Side-chain replacements in a minibinder against a DUF1488 protein

The target is a DUF1488 domain-containing protein from Alphaproteobacteria.

Target sequence: MRLTRGDLLGYDVDRMVVQFTMLHQDRIIQCAISSAAMDALEGGGEVKSDQRVAQFARLRDVIEERTERRFFENVPTTDRPVILRSNDFYGLGTVRARPLHD

Starting binder: SDAEEILRRFQRRVNRANSRPGQRAAFQWFKRQIRARLDALAARAATDPEAKRRYKALYRFLQETNEGVWDRIYD

The predicted pose of the binder on its target:
């Protein structure tokens, strides 16, 4: 794996993501995964906010492998965080919250 | 539905905003509306199976909307 494991930073309740880091050639890569993506990946029931870090820990290897693929898929953009969403694990890109016309 | 109306109002607020801080404020307003409804449903969920089903659906709606706006609002 060309990225190596960094720190688990915690669950951000407002943004609904677990924040973590990876390392690329000693540079810190800021990363996040949405609670929706973790629920989709795990396939489980209701996960409470205080269980999100534990959920991440259970899924960490799969999350980090996908993070690496995402990091190297983009044109070299080293300053932007790598953010994983539910469509990174479904193969489908549709989000239900599509805008509605008035 | 009520959630779809809140989403439409959010979209109008975002479209009227000319700045990233304004768009973030619109999304914070949206989340406050949805969280208020989630709290009301949660208060009833232990004794009302319909409230529990509505809670699950509305929470999923919030998760999906949050993902959909991430690049626009936070990045």
């Amino acid at each position: 794996m060309r990225l190596t494991r960094g720190d688990l930073l915690g669950y951000d309740v407002d943004r609904m993501v677990v924040q973590f880091t990876m390392l690329h050639q000693d540079r810190i890569i800021q990363c996040a995964i949405s609670s929706a993506a973790m629920d989709a990946l795990e396939g489980g029931g209701e996960v409470k906010s205080d269980q999100r870090v534990a959920q991440f820990a259970r899924l960490r290897d799969v999350i980090e492998e996908r993070t690496e693929r995402r990091f190297f898929e983009n044109v070299p953009t080293t300053d932007r965080p790598v953010i994983l969403r539910s469509n990174d694990f479904y193969g489908l890109g549709t989000v239900r919250a599509r805008p509605l016309h008035d | 539905s009520d959630a779809e109306e809140i989403l439409r109002r959010f979209q109008r607020r975002v479209n009227r905003a000319n700045s990233r801080p304004g768009q973030r404020a619109a999304f914070q307003w949206f989340k406050r509306q949805i969280r208020a409804r989630l709290d009301a449903l949660a208060a009833r969920a232990a004794t009302d199976p319909e409230a529990k089903r509505r809670y699950k659906a509305l929470y999923r709606f919030l998760q999906e909307t949050n993902e959909g706006v991430w690049d626009r609002i936070y990045d």

All structures and binding changes described here are computational predictions, not observations.

The first variant replaces R with K at position 35, in the binder's second helix, and the predicted effect on binding is neutral. The arginine forms a salt bridge with target D14 and a hydrogen bond to the backbone of target V13. Lysine keeps neither and the pose shifts, so these contacts seem dispensable. The starting design remains the template, the best design so far on which each variant is built.

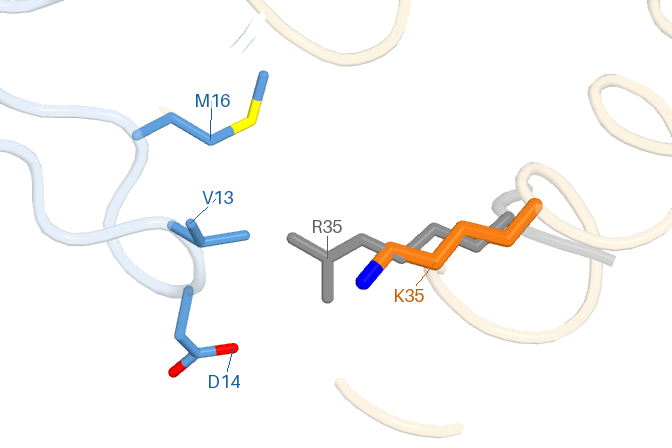
R to K at position 35 near target V13, D14 and M16, with the old side chain gray, the new one orange and target residues blue. The close-ups each come from a single predicted structure, whose polar contacts are dashed; the text counts only contacts that most of the models share.

Under E to R at position 64, in the third helix, predicted affinity holds steady. The glutamate rests against target R96, while arginine finds no lasting partner. That contact apparently contributes little, and the template stays.

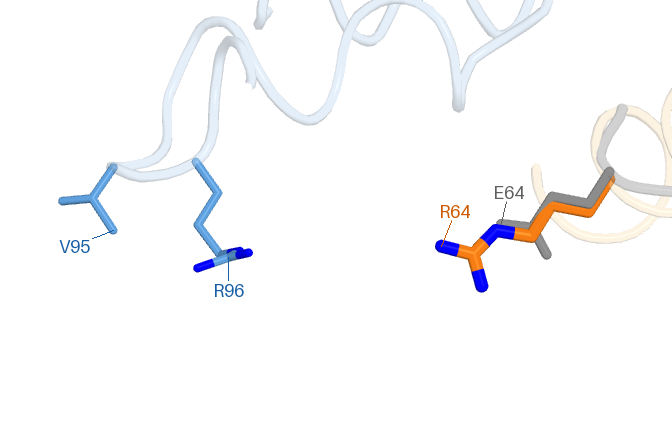
E to R at position 64 near target V95 and R96.

Next to the template, the variant with R to Y at position 24 and Q to H at position 63 is predicted to bind far better. In the second helix, R24 has no stable contact, whereas tyrosine packs against target D14 and hydrogen-bonds to it. In the third, histidine keeps the glutamine's contacts with target S35 and A36, trading a hydrogen bond to D39 for packing on M16. The pose shifts, bringing binder Y55 and Y59 against target E46, and Y59 to the backbone of V47. Both new rings plausibly add packing while still offering hydrogen bonds, though their contributions cannot be separated. This variant becomes the template.

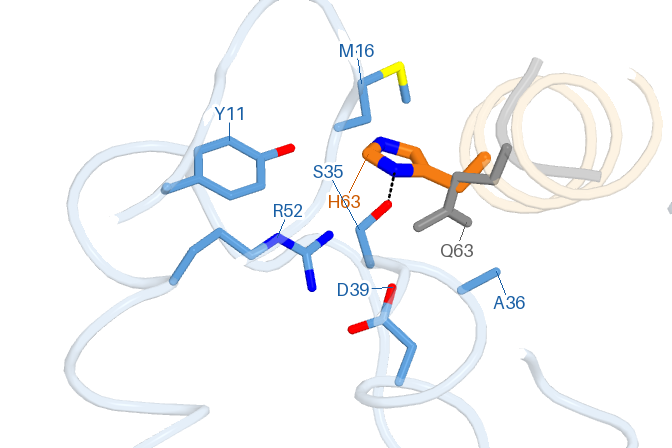
Q to H at position 63 near target M16, S35, A36 and D39.

With R to K at position 60 and E to F at position 64, modelled binding is about the same. Lysine drops a faint contact with target A97, and phenylalanine settles against target A36, while binder Y24 and Q28 let go of target D14. Gains and losses may cancel, and neither replacement is kept.

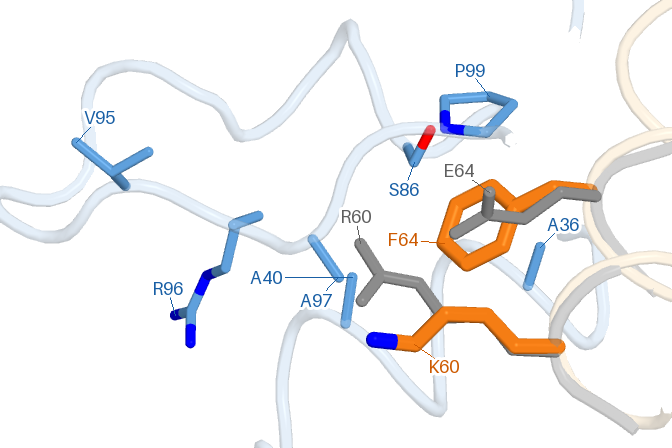
R to K at position 60 and E to F at position 64 near target A36, R96 and A97.

The variant with E to W at position 64 and E to H at position 67 shows greatly reduced predicted binding. No reliable pose emerges. Binder E64 only grazes target A36, but E67 hydrogen-bonds to target S34 and S86 and packs against A36 and R85. Losing a carboxylate so well matched to serine hydroxyls is the likelier cause, although the bulky tryptophan may contribute.

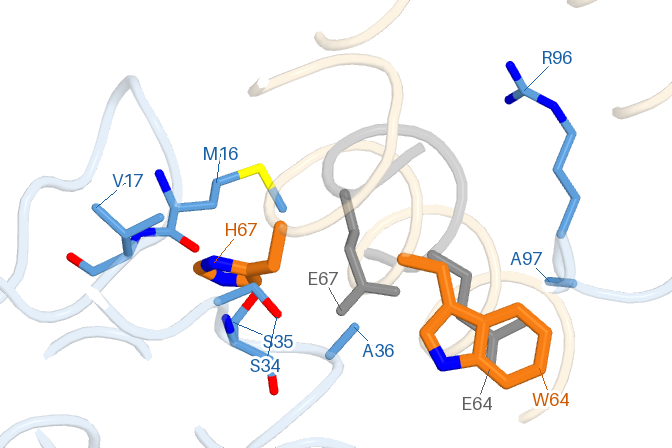
E to W at position 64 and E to H at position 67, overlaid on the template's pose near target S34, A36 and R96.

The binder bearing L to A at position 62 is expected to stick far less well than the template. The leucine only brushes target M16, while alanine makes no lasting contact and the pose shifts. So light a contact hardly explains the loss; leucine may also support the binder's own helix packing.

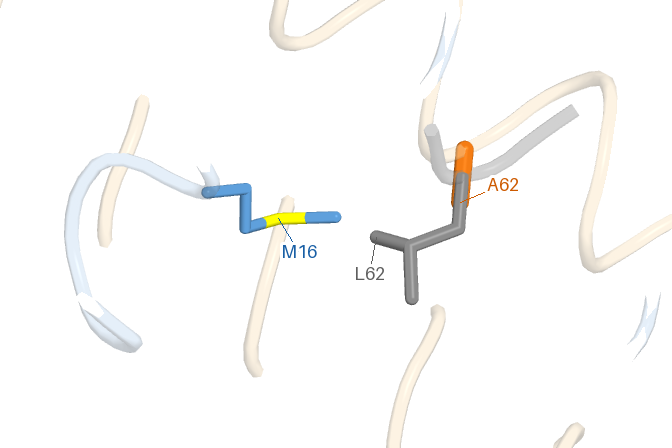
L to A at position 62 near target M16.

For predicted binding, E to K at position 64 is neutral. Lysine packs against target A36 and hydrogen-bonds to S86, while binder W70 loses its hydrogen bond to the backbone of target R15. Position 64 appears to accept either charge, and the glutamate stays.

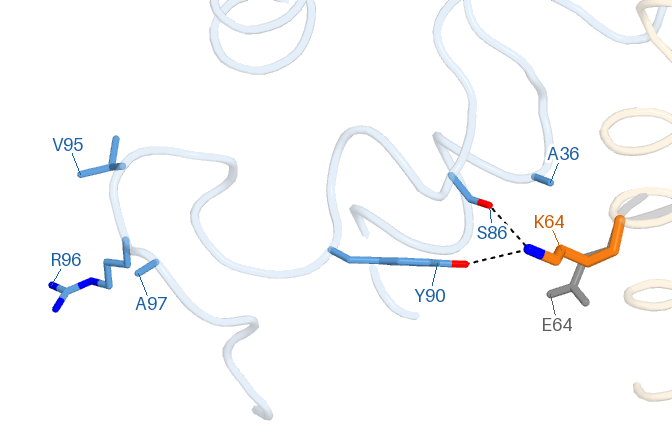
E to K at position 64 near target A36, S86 and R96.

Under Y to N at position 74, near the binder's C-terminus, predicted affinity falls sharply. The tyrosine lies against target R15 and hydrogen-bonds to the backbone of D14. Asparagine does neither, and binder K31 also loses its salt bridge to target D14. The ring's reach and flat face probably help secure this target loop.

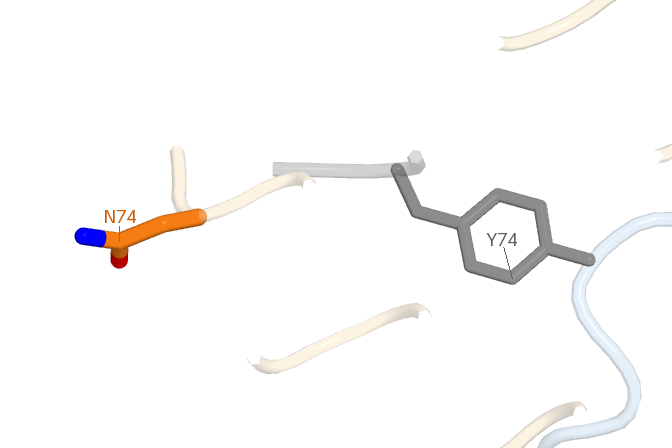
Y to N at position 74, with the old binder overlaid on the new pose and no target residue close enough to draw.

Compared with the template, the variant with N to D at position 66 is predicted to bind far worse. Its placement on the target is uncertain. The third-helix asparagine hydrogen-bonds to the backbone of target R15 and packs on M16. Aspartate is similar in shape, but cannot donate a side-chain hydrogen bond and brings negative charge near target D14; either could be costly.

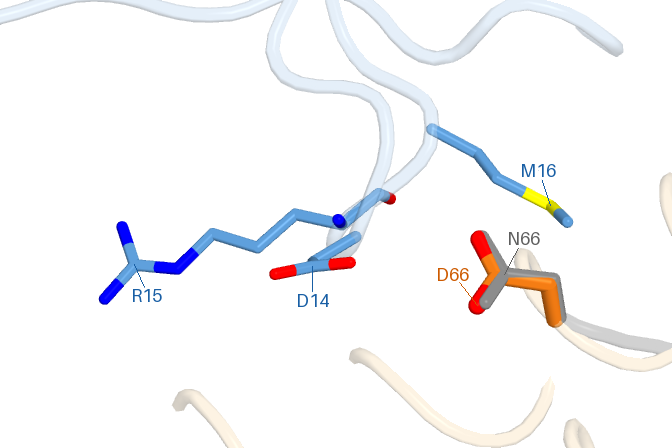
N to D at position 66 near target D14, R15 and M16.

With K to W at position 31, modelled binding is much weaker, and no dependable pose is found. From the second helix, the lysine engages target D14 through both a salt bridge and a hydrogen bond to its backbone. A bulky, uncharged indole is presumably a poor substitute for that flexible, positive side chain.

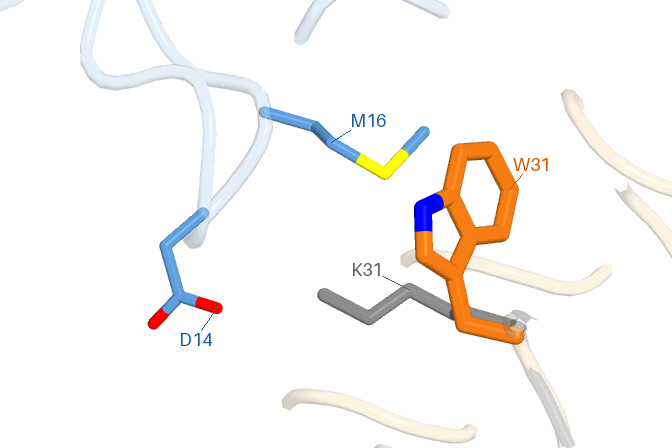
K to W at position 31, overlaid on the template's pose near target D14 and M16.

The variant with A to I at position 57 and Y to R at position 74 shows much lower predicted binding. Isoleucine drops the alanine's marginal contact with target L100. Arginine only skims target I83, abandoning the tyrosine's hold on D14 and R15, and binder K31 again loses its salt bridge. The resemblance to the asparagine variant points to the missing tyrosine.

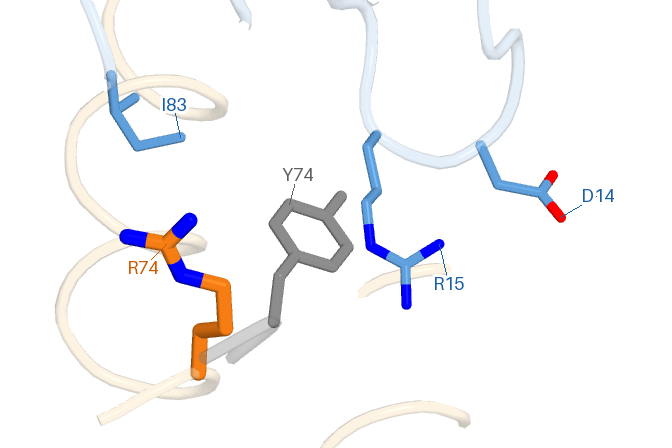
Y to R at position 74 near target D14, R15 and I83.

The binder bearing Y to W at position 59 and R to K at position 60 is expected to hold the target far more weakly than the template. It has no convincing pose. Binder Y59 packs against target G45 and E46 and hydrogen-bonds to R52 and the backbone of V47. Tryptophan is larger and lacks the hydroxyl, making it the main suspect, since K60 appeared earlier in a neutral pair.

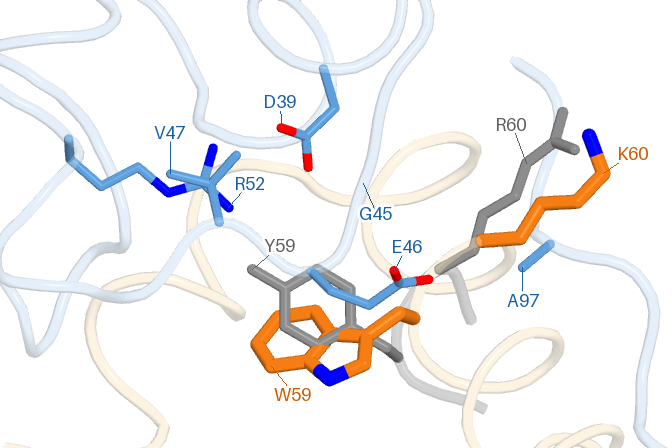
Y to W at position 59 and R to K at position 60, overlaid on the template's pose near target E46, V47 and R52.

For predicted binding, H to R at position 63 with E to R at position 64 is strongly detrimental. Binder R63 gains a salt bridge to target D39, but loses the hydrogen bond to S35 and approaches the like-charged target R52. R64 has no stable partner. The pose shifts, and binder Y59 releases the backbone of target V47. Since R64 was neutral on the starting design, the length and charge of R63 are the more probable problem.

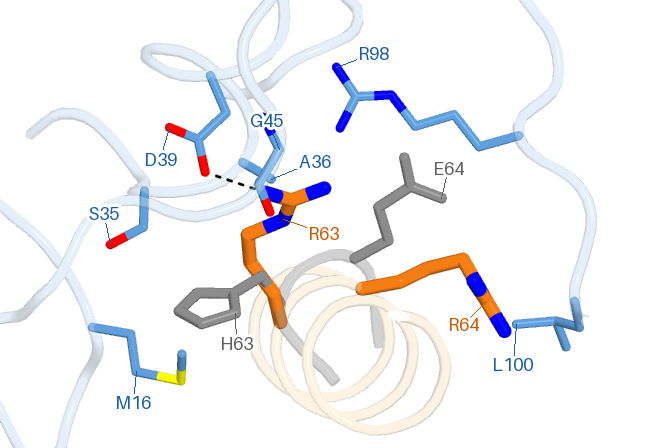
H to R at position 63 and E to R at position 64 near target M16, S35, A36 and D39.

Under A to I at position 57 alone, computed affinity is essentially unchanged. The faint contact with target L100 disappears at no evident cost, which further implicates position 74 in the earlier pairing. The template keeps its alanine.

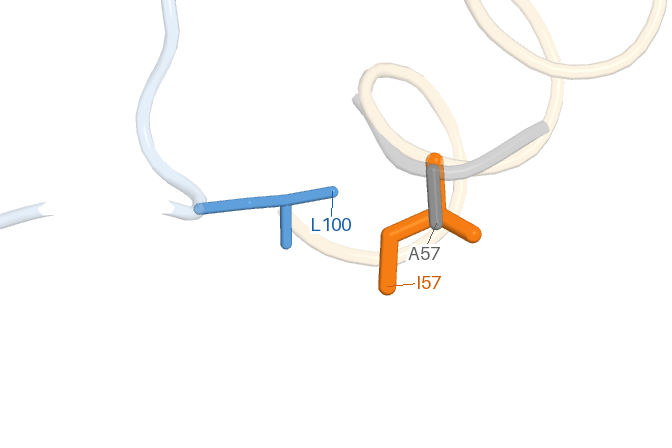
A to I at position 57 near target L100.

Next to the template, the variant with H to L at position 63 and N to Q at position 66 is predicted to bind far worse. Leucine packs against target M16, S35 and A36 but cannot hydrogen-bond to S35. Glutamine keeps the bond to the backbone of target R15, while binder W70 loses its hold on that residue. The lost polar contact or the longer amide could be responsible; neither is isolated.

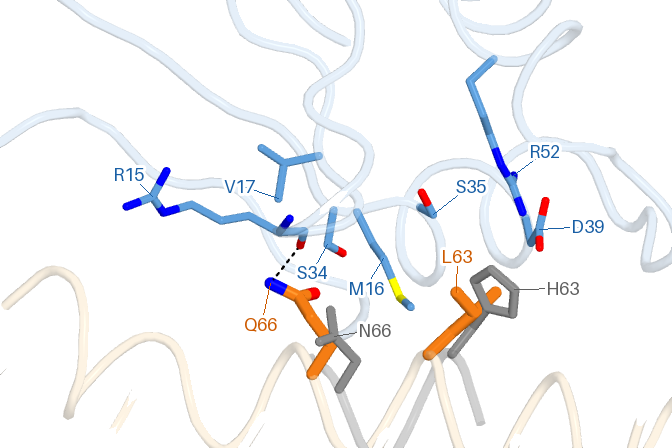
H to L at position 63 and N to Q at position 66 near target R15, M16 and S35.

With E to K at position 50 and N to V at position 66, modelled binding is worse. Lysine removes a like-charge approach to target D102, which should be harmless or helpful. Valine still packs on target M16 but cannot hydrogen-bond to the backbone of R15, the more plausible source of the loss.

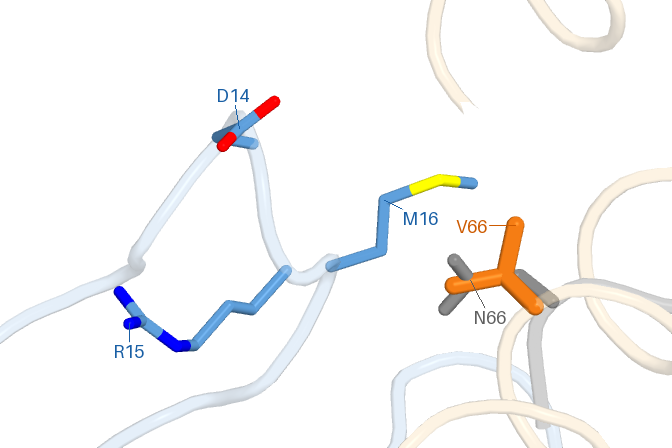
N to V at position 66 near target D14, R15 and M16.

The variant with R to K at position 54, in the third helix, shows about the same predicted binding. The arginine's salt bridge to target D102 is lost, suggesting that pairing with the target's C-terminal residue matters little. The template is unchanged.

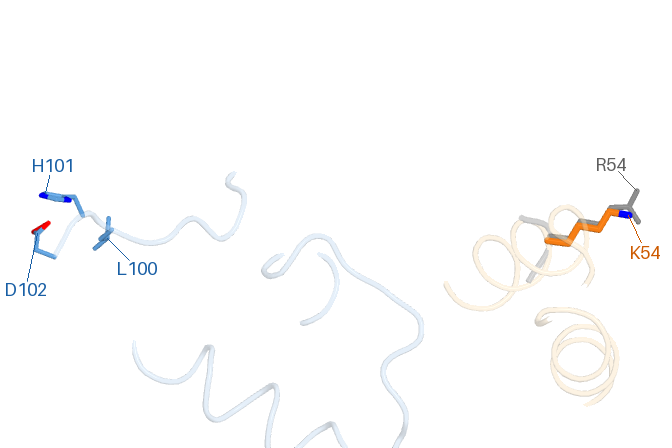
R to K at position 54 near target L100, H101 and D102.

The binder bearing A to K at position 57 and E to R at position 67 is expected to stick far worse than the template. Its pose cannot be assigned reliably. Binder A57 is peripheral, whereas arginine at 67 would replace the carboxylate that bonds to target S34 and S86 with a positive charge beside R85. As with the histidine variant, losing E67 is the likely cause, though it is not tested alone.

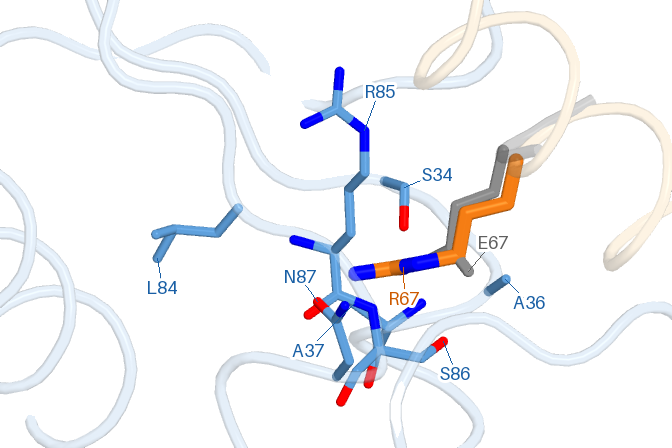
E to R at position 67, overlaid on the template's pose near target S34, R85 and S86.

For predicted binding, W to Y at position 70 is beneficial. Tyrosine retains the packing on target R15, V17 and I83 while giving up the tryptophan's hydrogen bond to the backbone of R15. Binder Y74 gains packing on target D14 and a hydrogen bond from its own backbone to R15, and binder L62 packs on target M16. The smaller ring may let its neighbors sit closer. This variant becomes the template.

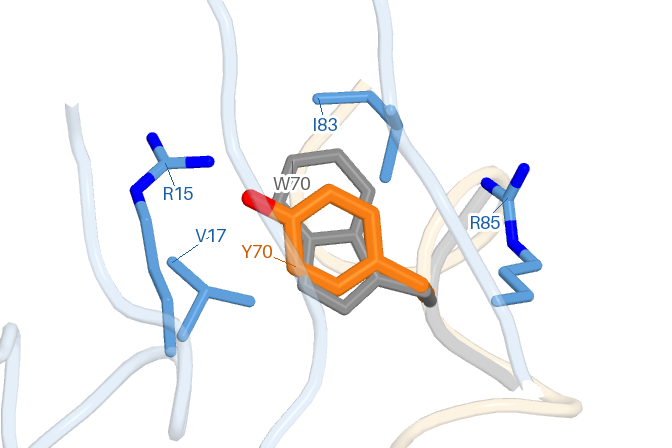
W to Y at position 70 near target R15, V17, I83 and R85.

The best design carries R to Y at position 24, Q to H at position 63 and W to Y at position 70. It is predicted to bind far better than the starting design, with a confidently modelled interface.

Final binder: SDAEEILRRFQRRVNRANSRPGQYAAFQWFKRQIRARLDALAARAATDPEAKRRYKALYRFLHETNEGVYDRIYD

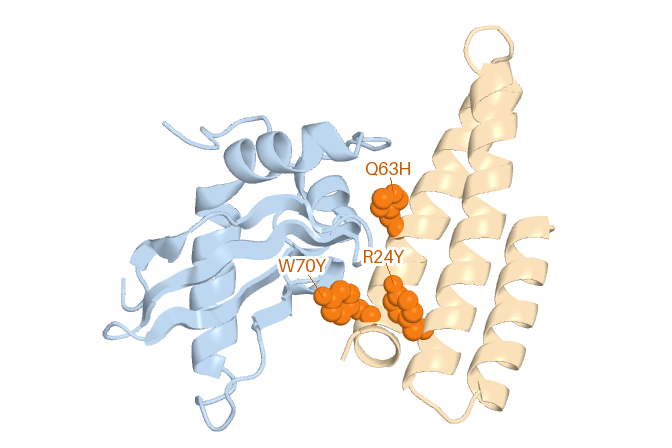
The final complex, with the target pale blue, the binder pale orange and side chains that differ from the start as orange spheres.

The predictions favor a binder that closely surrounds the target's D14 to M16 stretch. That calls for a positive lysine at binder position 31, a short neutral amide at 66, a leucine-sized hydrophobic group at 62, and tyrosines at 70 and 74. Y24 and H63 are favored as a pair, adding rings that both pack and hydrogen-bond. On either side, binder E67 supplies a carboxylate for target S34 and S86, and binder Y59 a hydroxyl-bearing ring for target E46, V47 and R52. Binder Q28 and D71 also contact target D14 and R85, respectively, but are not varied.

The predictions disfavor tryptophan at binder position 31, alanine at 62, aspartate at 66 and loss of the ring at 74. On evidence from paired replacements, they also argue against tryptophan at 59, arginine or leucine at 63, glutamine or valine at 66, and giving up E67. Positions 35, 54, 57, 60 and 64 tolerate some replacements but show no predicted gain.